Q: The binder covers a patch of strands and loops, plus the edge of a helix, on bacterial dihydrofolate reductase. It is a nanobody, and I number each chain sequentially rather than by an antibody scheme.

Target: MAQIILIAAMAENRVIGRDNKLIWHIPSDLRHFKQLTLGQIVVMGRRTFESIGRPLPKRTNVVITRSPHFQPEGVHVFHSLFEALEAFRKSDRIYIAGGADIYRQALPIADLMELTIVHRMYAGDAYFPEWNPSEWETVQTTHTTDTDGTQLVSLSFVTLRRVKKDEKYSYRG

Starting binder: QLQLVESGGGLVQAGGSMRLSCAASRNSANDVMGWHRQAPGKQRELVAKIGPAWTKYADSVKGRFTISRDNTKNTVYLQMNSLKVEDTAVYYCAAAVSRTGDLYWGQGTQVTVSS

A model of the two together, with the target as the first chain:
């Protein structure tokens, strides 16, 4: 059964985007994302895929959309998160890379979160969902400093694991 | 609408330890909570802050102070070790509400470090 992993970069106020665009460019976060996802299955919503602009190299690109005619080359397209998870149920890991709606749908069934915290507040209109911290434990935290354009910014890379309170039914995908 | 009540301040000798507490009047688990301090004649400065999955410290306190949170009690703590005279200040609890960013402050608690 596939381990379901949310991977996200967010501001301290949980902002992940504005006007359907990324709101920062931080090289160490991009490297961190690549290092975790290289060779892996990456699931995202159509708007997130379009903001990236092209399929992620050396990854299995999966896009969730209800559009019947969205079929870019090099991309697996599904009409729901559930259908995508079923199609890849035998994989070791499935990374969920947003946007806000896809994170919200995946959060209840996720096993891990790989979060980058950008230690600033940003104005935005897309948010990573609130979660119940008692359901999650921190496995690892690392800190670094980088730039967003000309501004120095601190980052934390945080791995969270879902705490097993009772036996959880496995997703059958 | 959010009330913050600090406790645990007082007098301590340099090199000593002290733990501050801040109780929030409602569930604050997704809020950014923190401690700021203000020494006489100085501006209020960040000491430490904590989010749902992260912490951040001022350089002057790294390795000496630890911020933590007990979400069952809606309480944030500041464990202060290896205290220095320059840590003397009024310590204020602060909260930034998760969805709005609205900032709330407690009334402050005095910490005095004697040599």
């Amino acid at each position: 059964m596939a381990q379901i992993i949310l991977i996200a970069a967010m501001a301290e106020n949980r902002v992940i985007g504005r006007d359907n665009k990324l709101i920062w460019h931080i090289p160490s976060d991009l490297r961190h994302f690549k290092q975790l996802t290289l060779g892996q299955i990456v699931v995202m919503g159509r708007r997130t895929f379009e903001s990236i602009g092209r399929p992620l190299p050396k990854r299995t690109n999966v896009v969730i959309t209800r559009s019947p005619h969205f079929q870019p080359e090099g991309v697996h397209v599904f009409h729901s998160l559930f259908e995508a998870l079923e199609a890849f149920r035998k994989s070791d890991r499935i990374y969920i890379a947003g946007g806000a709606d896809i994170y919200r749908q995946a959060l209840p069934i996720a096993d891990l979160m790989e979060l980058t915290i950008v230690h600033r507040m940003y104005a935005g209109d897309a948010y990573f969902p609130e979660w119940n911290p008692s359901e999650w434990e921190t496995v690892q935290t690392t800190h670094t400093t980088d730039t967003d354009g000309t501004q120095l910014v601190s980052l934390s890379f945080v791995t969270l694991r879902r705490v097993k309170k009772d036996e959880k039914y496995s997703y059958r995908g | 609408q959010l009330q913050l009540v600090e406790s645990g301040g007082g007098l301590v000798q340099a090199g000593g330890s002290m733990r501050l507490s801040c109780a929030a009047s409602r569930n604050s688990a997704n809020d950014v909570m923190g401690w700021h301090r203000q020494a006489p004649g100085k501006q209020r400065e960040l000491v430490a802050k904590i989010g749902p999955a992260w912490t951040k410290y001022a350089d002057s306190v790294k390795g000496r102070f630890t911020i933590s949170r007990d979400n069952t009690k809606n309480t944030v703590y500041l464990q202060m070790n290896s205290l220095k005279v320059e840590d003397t200040a009024v310590y204020y609890c602060a909260a930034a509400v998760s969805r709005t960013g609205d900032l709330y402050w407690g009334q402050g608690t005095q910490v005095t470090v004697s040599s």

How do they meet?

A: All structures and binding outcomes here are inferred by computation, not measured. In the binder's CDR1 loop, Ala29 rests on target Pro133, while Asn30 lies against Glu130 and hydrogen-bonds to the Trp131 backbone. In CDR2, Lys49 forms a salt bridge with target Glu12, and Pro52, Ala53, Trp54 and Lys56 together cover target Glu12, Ile117, His119, Trp131 and Leu160. In CDR3, Ser98 hydrogen-bonds to target Arg14 and Glu130.

Q: Each trial edits the current lead, the best binder so far. Before I order Asn30→Glu, does it hurt binding?

A: Yes, predicted binding suffers badly. The model cannot place this binder reliably, so there are no new contacts to inspect. A negative charge beside target Glu130 would plausibly be repelled where the neutral amide fits.

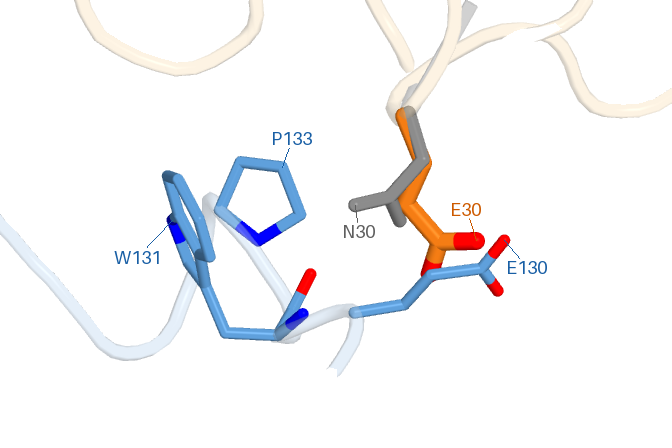
Asn30→Glu near target Glu130, Trp131 and Pro133, with the old side chain gray, the new one orange and target residues blue. Here and below, any dashes link polar atoms that lie close in one sampled model; the text follows the consensus of the predictions, so the two can differ.

Q: Does Asn30→Trp with Arg99→His reduce binding?

A: Yes, it is predicted to. Tryptophan lies against target Arg14, Glu130 and Trp131 but lacks asparagine's backbone hydrogen bond. Histidine reaches target Tyr127, whereas arginine only grazes Arg14 and Glu130. The binder also loses its Ala29 contact and both Ser98 hydrogen bonds, which the added packing apparently cannot repay.

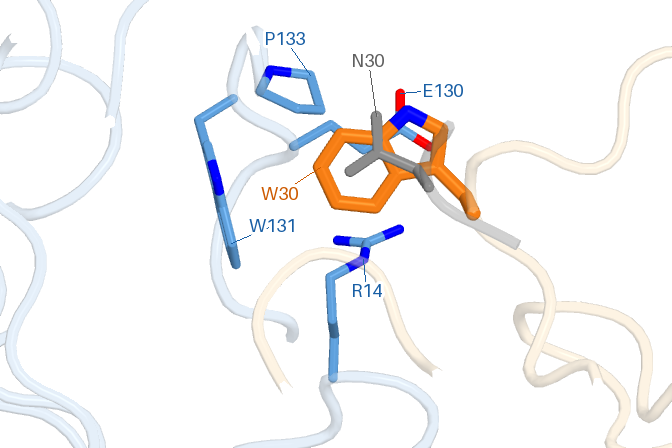
Asn30→Trp with target Arg14, Glu130, Trp131 and Pro133.

Q: How do Val32→Leu and Arg99→Lys affect the bound state?

A: The modelled bound state is greatly destabilised. Valine brushes target Glu12 and Met121, and leucine only Met121. Lysine settles against target Glu130, while binder Ala53 leaves Trp131. These modest changes do not explain so large a drop.

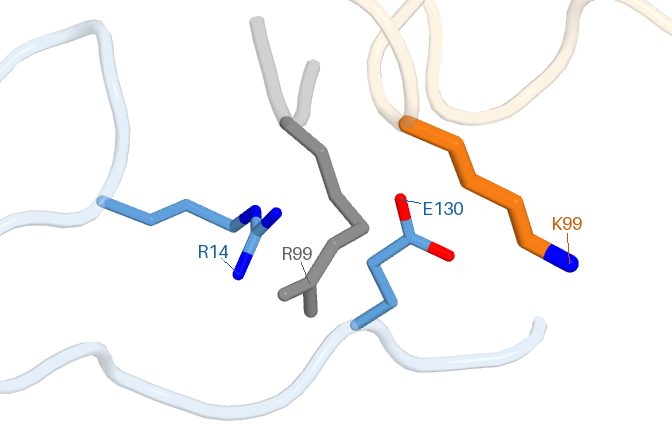
Arg99→Lys with target Arg14 and Glu130.

Q: Do Ala53→Gly and Ala96→Leu weaken or strengthen the grip?

A: They strengthen the predicted grip, and both enter the current lead. Position 53 trades packing against target Trp131 and Leu160 for a backbone hydrogen bond to Thr138. Where Ala96 has no lasting contact, the longer leucine reaches target Glu12, Asn13 and Met121, whose greasy side chain suits it. Binder Lys49 also adds packing against Glu12. Either edit could be responsible for the gain.

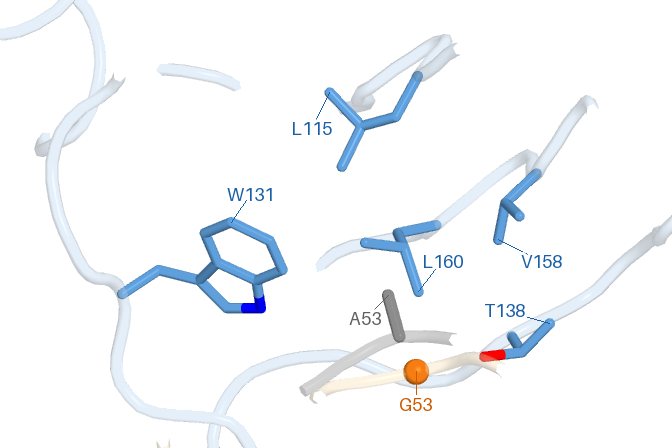
Ala53→Gly with target Trp131, Thr138, Val158 and Leu160.

Q: Would Arg99→Gly bind any differently from the current lead?

A: Yes, more strongly in the prediction, so it is kept. Arginine by now lies against target Glu130 in a salt bridge. Glycine gives that up, and binder Ser98 loses a backbone hydrogen bond to Arg14, but the glycine backbone makes two hydrogen bonds to target Asn13. Its flexibility probably lets the loop turn toward that residue.

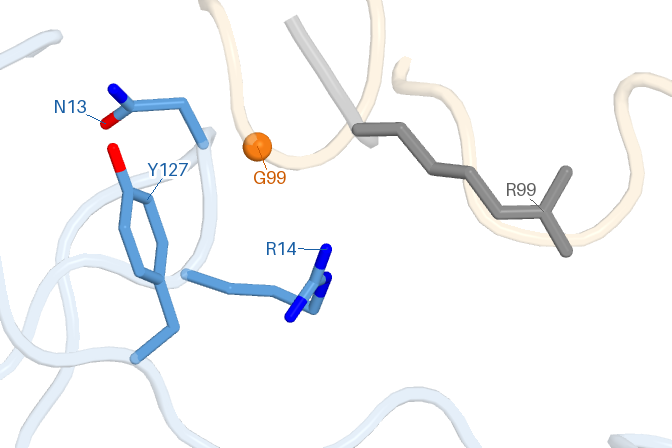
Arg99→Gly with target Asn13, Arg14 and Tyr127, the old binder overlaid on the new pose.

Q: What is your best estimate for Asn30→Leu with Thr100→Ser?

A: Much weaker binding, by this prediction. Leucine has no amide to bond with target Trp131 and finds no stable contact, while serine loses threonine's faint touch on target Asn13. Binder Asp31 gains a salt bridge to Arg14, but the Ala29 packing and both Ser98 hydrogen bonds disappear.

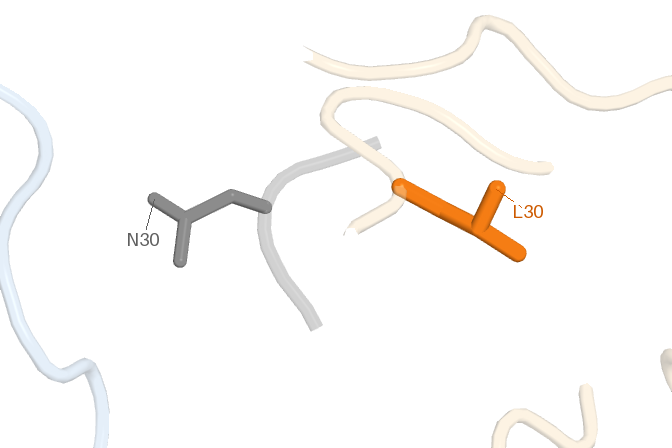
Asn30→Leu, the old binder overlaid on the new pose, with no target residue near enough to draw.

Q: Before I order Asn30→Thr with Gly53→Ala, does the pair hurt binding?

A: Yes, computed binding suffers severely. Threonine meets target Pro133 instead of Glu130 and Trp131. Alanine regains target Leu160 but forfeits the Thr138 hydrogen bond, and binder Ser98 lets go of Glu130. Trading several hydrogen bonds for packing may be the cost, though the two edits cannot be separated.

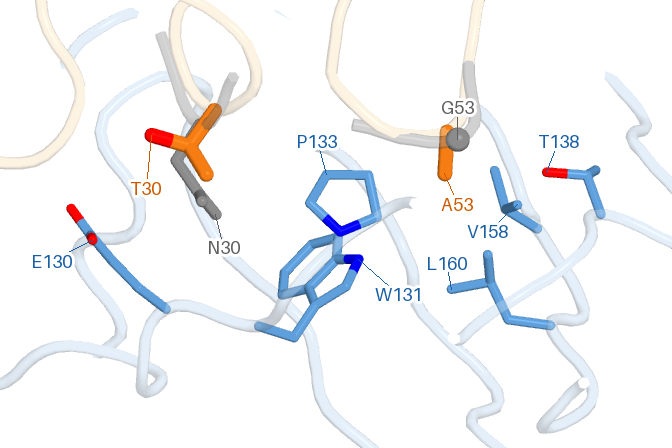
Gly53→Ala and Asn30→Thr with target Glu130, Trp131, Pro133, Thr138 and Leu160.

Q: Does Lys49→Glu reduce binding?

A: Yes, predicted binding falls sharply, and no dependable bound arrangement emerges. Lysine both packs and pairs its charge with target Glu12, so reversing that charge probably turns attraction into repulsion.

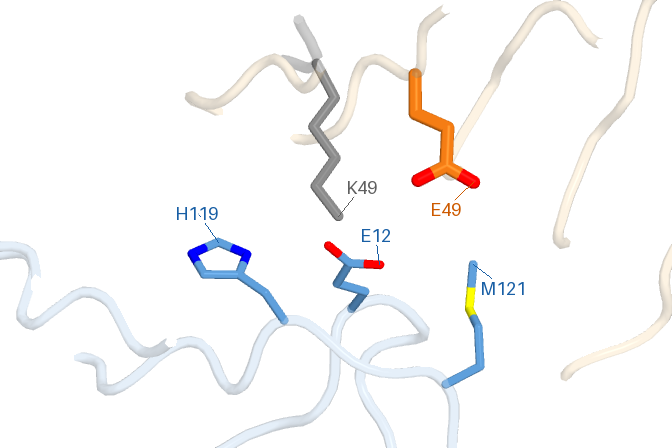
Lys49→Glu with target Glu12, His119 and Met121.

Q: How would you characterise the effect of Thr100→Ser alone on the bound state?

A: The modelled bound state is essentially unaltered, and the current lead keeps threonine. Both residues only skim target Asn13, so the methyl group seems dispensable. This points to Asn30→Leu as the damaging edit in the earlier pair.

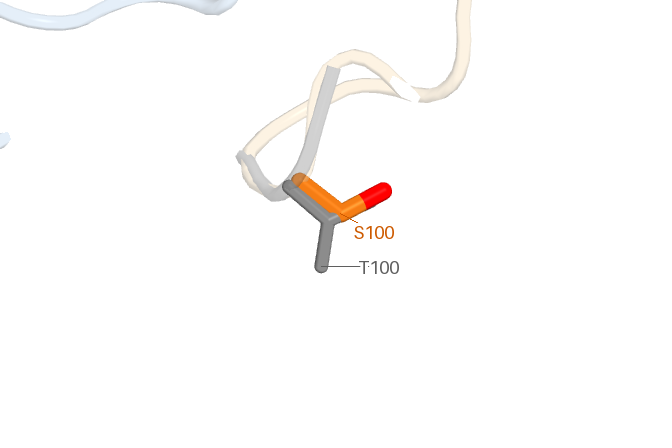
Thr100→Ser, with no target residue near enough to draw.

Q: Do Val32→Leu and Ser98→Pro weaken or strengthen the grip?

A: They greatly weaken the predicted grip. Valine now rests against target Glu12, whereas leucine only grazes Glu12 and Met121. Proline meets target Asn13 but has no hydroxyl for Arg14 and Glu130. The binder shifts, and its Leu96 and Gly99 lose their hold on Asn13, perhaps because proline constrains the loop. Val32→Leu appears in two large losses, but never alone.

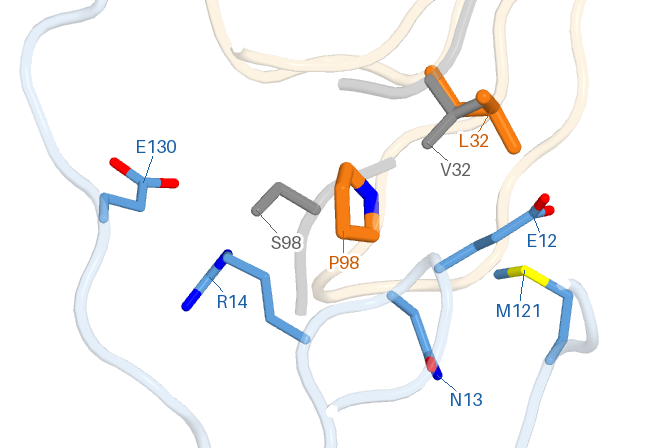
Ser98→Pro and Val32→Leu with target Glu12, Asn13, Arg14, Met121 and Glu130.

Q: Would Lys56→Leu with Gly101→Thr bind any differently from the current lead?

A: Yes, it is expected to bind more strongly, and both edits carry forward. Leucine lies against target His119 as lysine does, but without the charge. Threonine offers a side chain to target Met121, which glycine scarcely reaches. The binder's Gly99 backbone swaps one Asn13 hydrogen bond for one to Tyr127, and its Thr100 backbone picks up Asn13. A better-seated CDR3 may contribute, but neither edit is isolated.

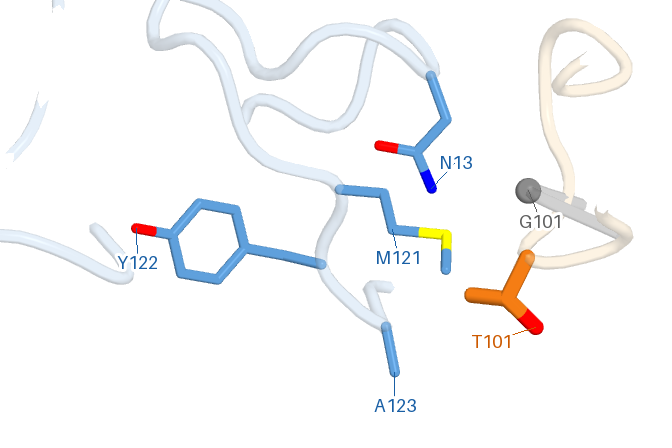
Gly101→Thr with target Asn13, Met121, Tyr122 and Ala123.

Q: By your best estimate, does Ala29→Met strengthen, weaken or preserve binding?

A: It preserves predicted binding, and alanine stays. Both side chains rest on target Pro133, and the longer one finds no additional partner.

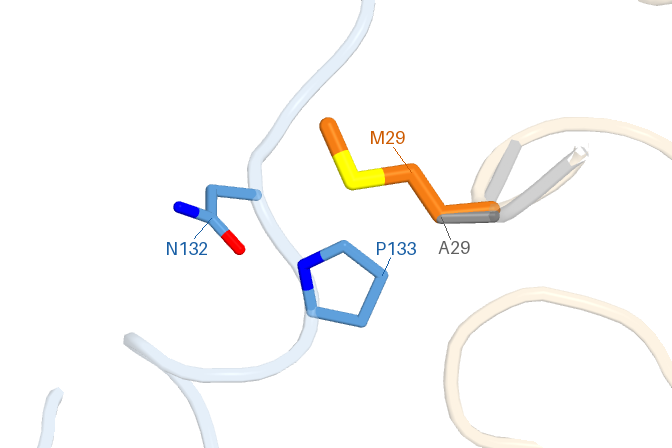
Ala29→Met with target Asn132 and Pro133.

Q: Before Asn30→Phe goes on the order sheet, does it hurt binding?

A: Yes, modelled binding suffers. The ring makes no lasting contact in place of those with target Glu130 and Trp131. As with leucine, binder Asp31 pairs with target Arg14 while Ala29 and Ser98 lose their partners. Asparagine therefore seems to help position its neighbours too.

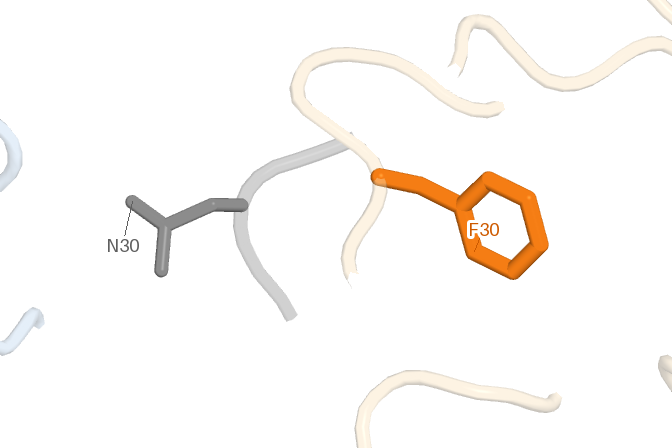
Asn30→Phe, the old binder overlaid on the new pose, with no target residue near enough to draw.

Q: Do Leu96→Ile and Ser98→Asp reduce binding?

A: Yes, they reduce computed binding. Isoleucine keeps target Glu12 and Met121 but misses Asn13. Aspartate forms a salt bridge with target Arg14, yet brings a negative charge close to Glu130, and binder Ala29 and Asn30 lose their contacts. Serine's neutral hydroxyl, which can both donate and accept hydrogen bonds, probably suits these opposite charges better.

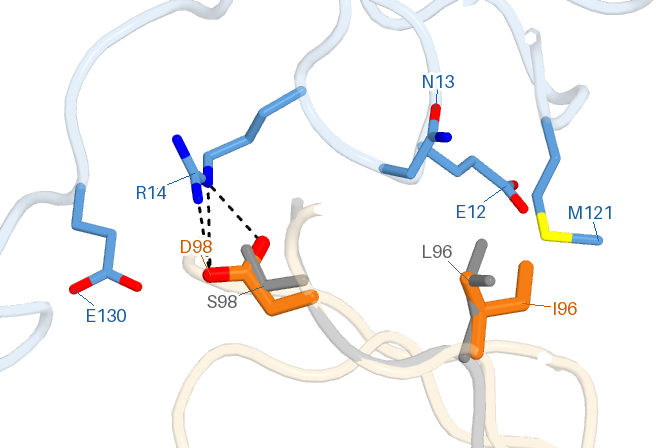
Leu96→Ile and Ser98→Asp with target Glu12, Asn13, Arg14, Met121 and Glu130.

Q: What does Ser98→Thr do to the bound state?

A: Its predicted stability is about the same, so serine stays. Threonine keeps the hydrogen bond to target Arg14 but not Glu130, and binder Ala29 leaves Pro133. Those two contacts appear not to be essential.

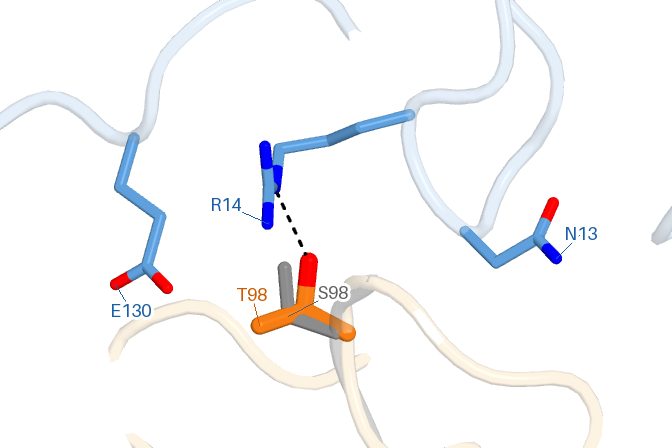
Ser98→Thr with target Asn13, Arg14 and Glu130.

Q: Which design comes out best overall?

A: The one carrying Ala53→Gly, Lys56→Leu, Ala96→Leu, Arg99→Gly and Gly101→Thr. It is predicted to bind far better than the start, with a confidently modelled interface.

Final binder: QLQLVESGGGLVQAGGSMRLSCAASRNSANDVMGWHRQAPGKQRELVAKIGPGWTLYADSVKGRFTISRDNTKNTVYLQMNSLKVEDTAVYYCAALVSGTTDLYWGQGTQVTVSS

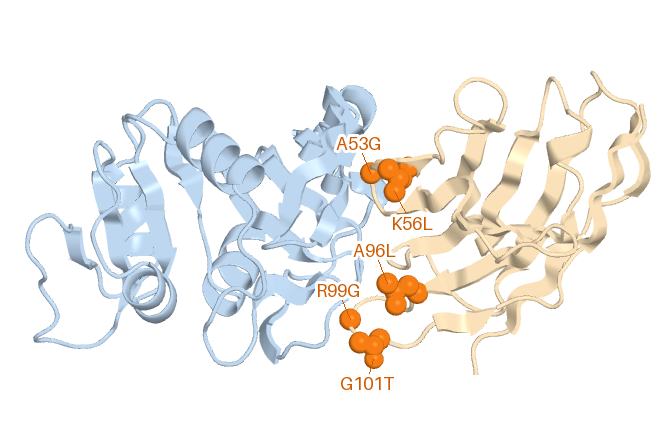
The final complex, with the target pale blue, the binder pale orange and side chains that differ from the start as orange spheres.

Q: What does this target want from a binder?

A: The predictions most clearly favor a positive Lys49 against target Glu12, the small amide of Asn30 at the Trp131 backbone, and a flexible Gly99 whose backbone meets Asn13 and Tyr127. At binder position 98, a small hydroxyl side chain suits target Arg14 and Glu130.

On evidence from paired edits, they also favor binder Gly53 by target Thr138, Leu56 on His119, and Leu96 and Thr101 around Met121. Binder Pro52 on Trp131, and Trp54 on Glu12, Ile117 and His119, supply packing that no trial tests. Position 29 tolerates methionine, and position 100 serine.

The predictions argue against acidic side chains facing target Glu12 or Glu130 and against large hydrophobic ones at binder position 30. Less certainly, they also disfavor leucine at 32 and proline at 98.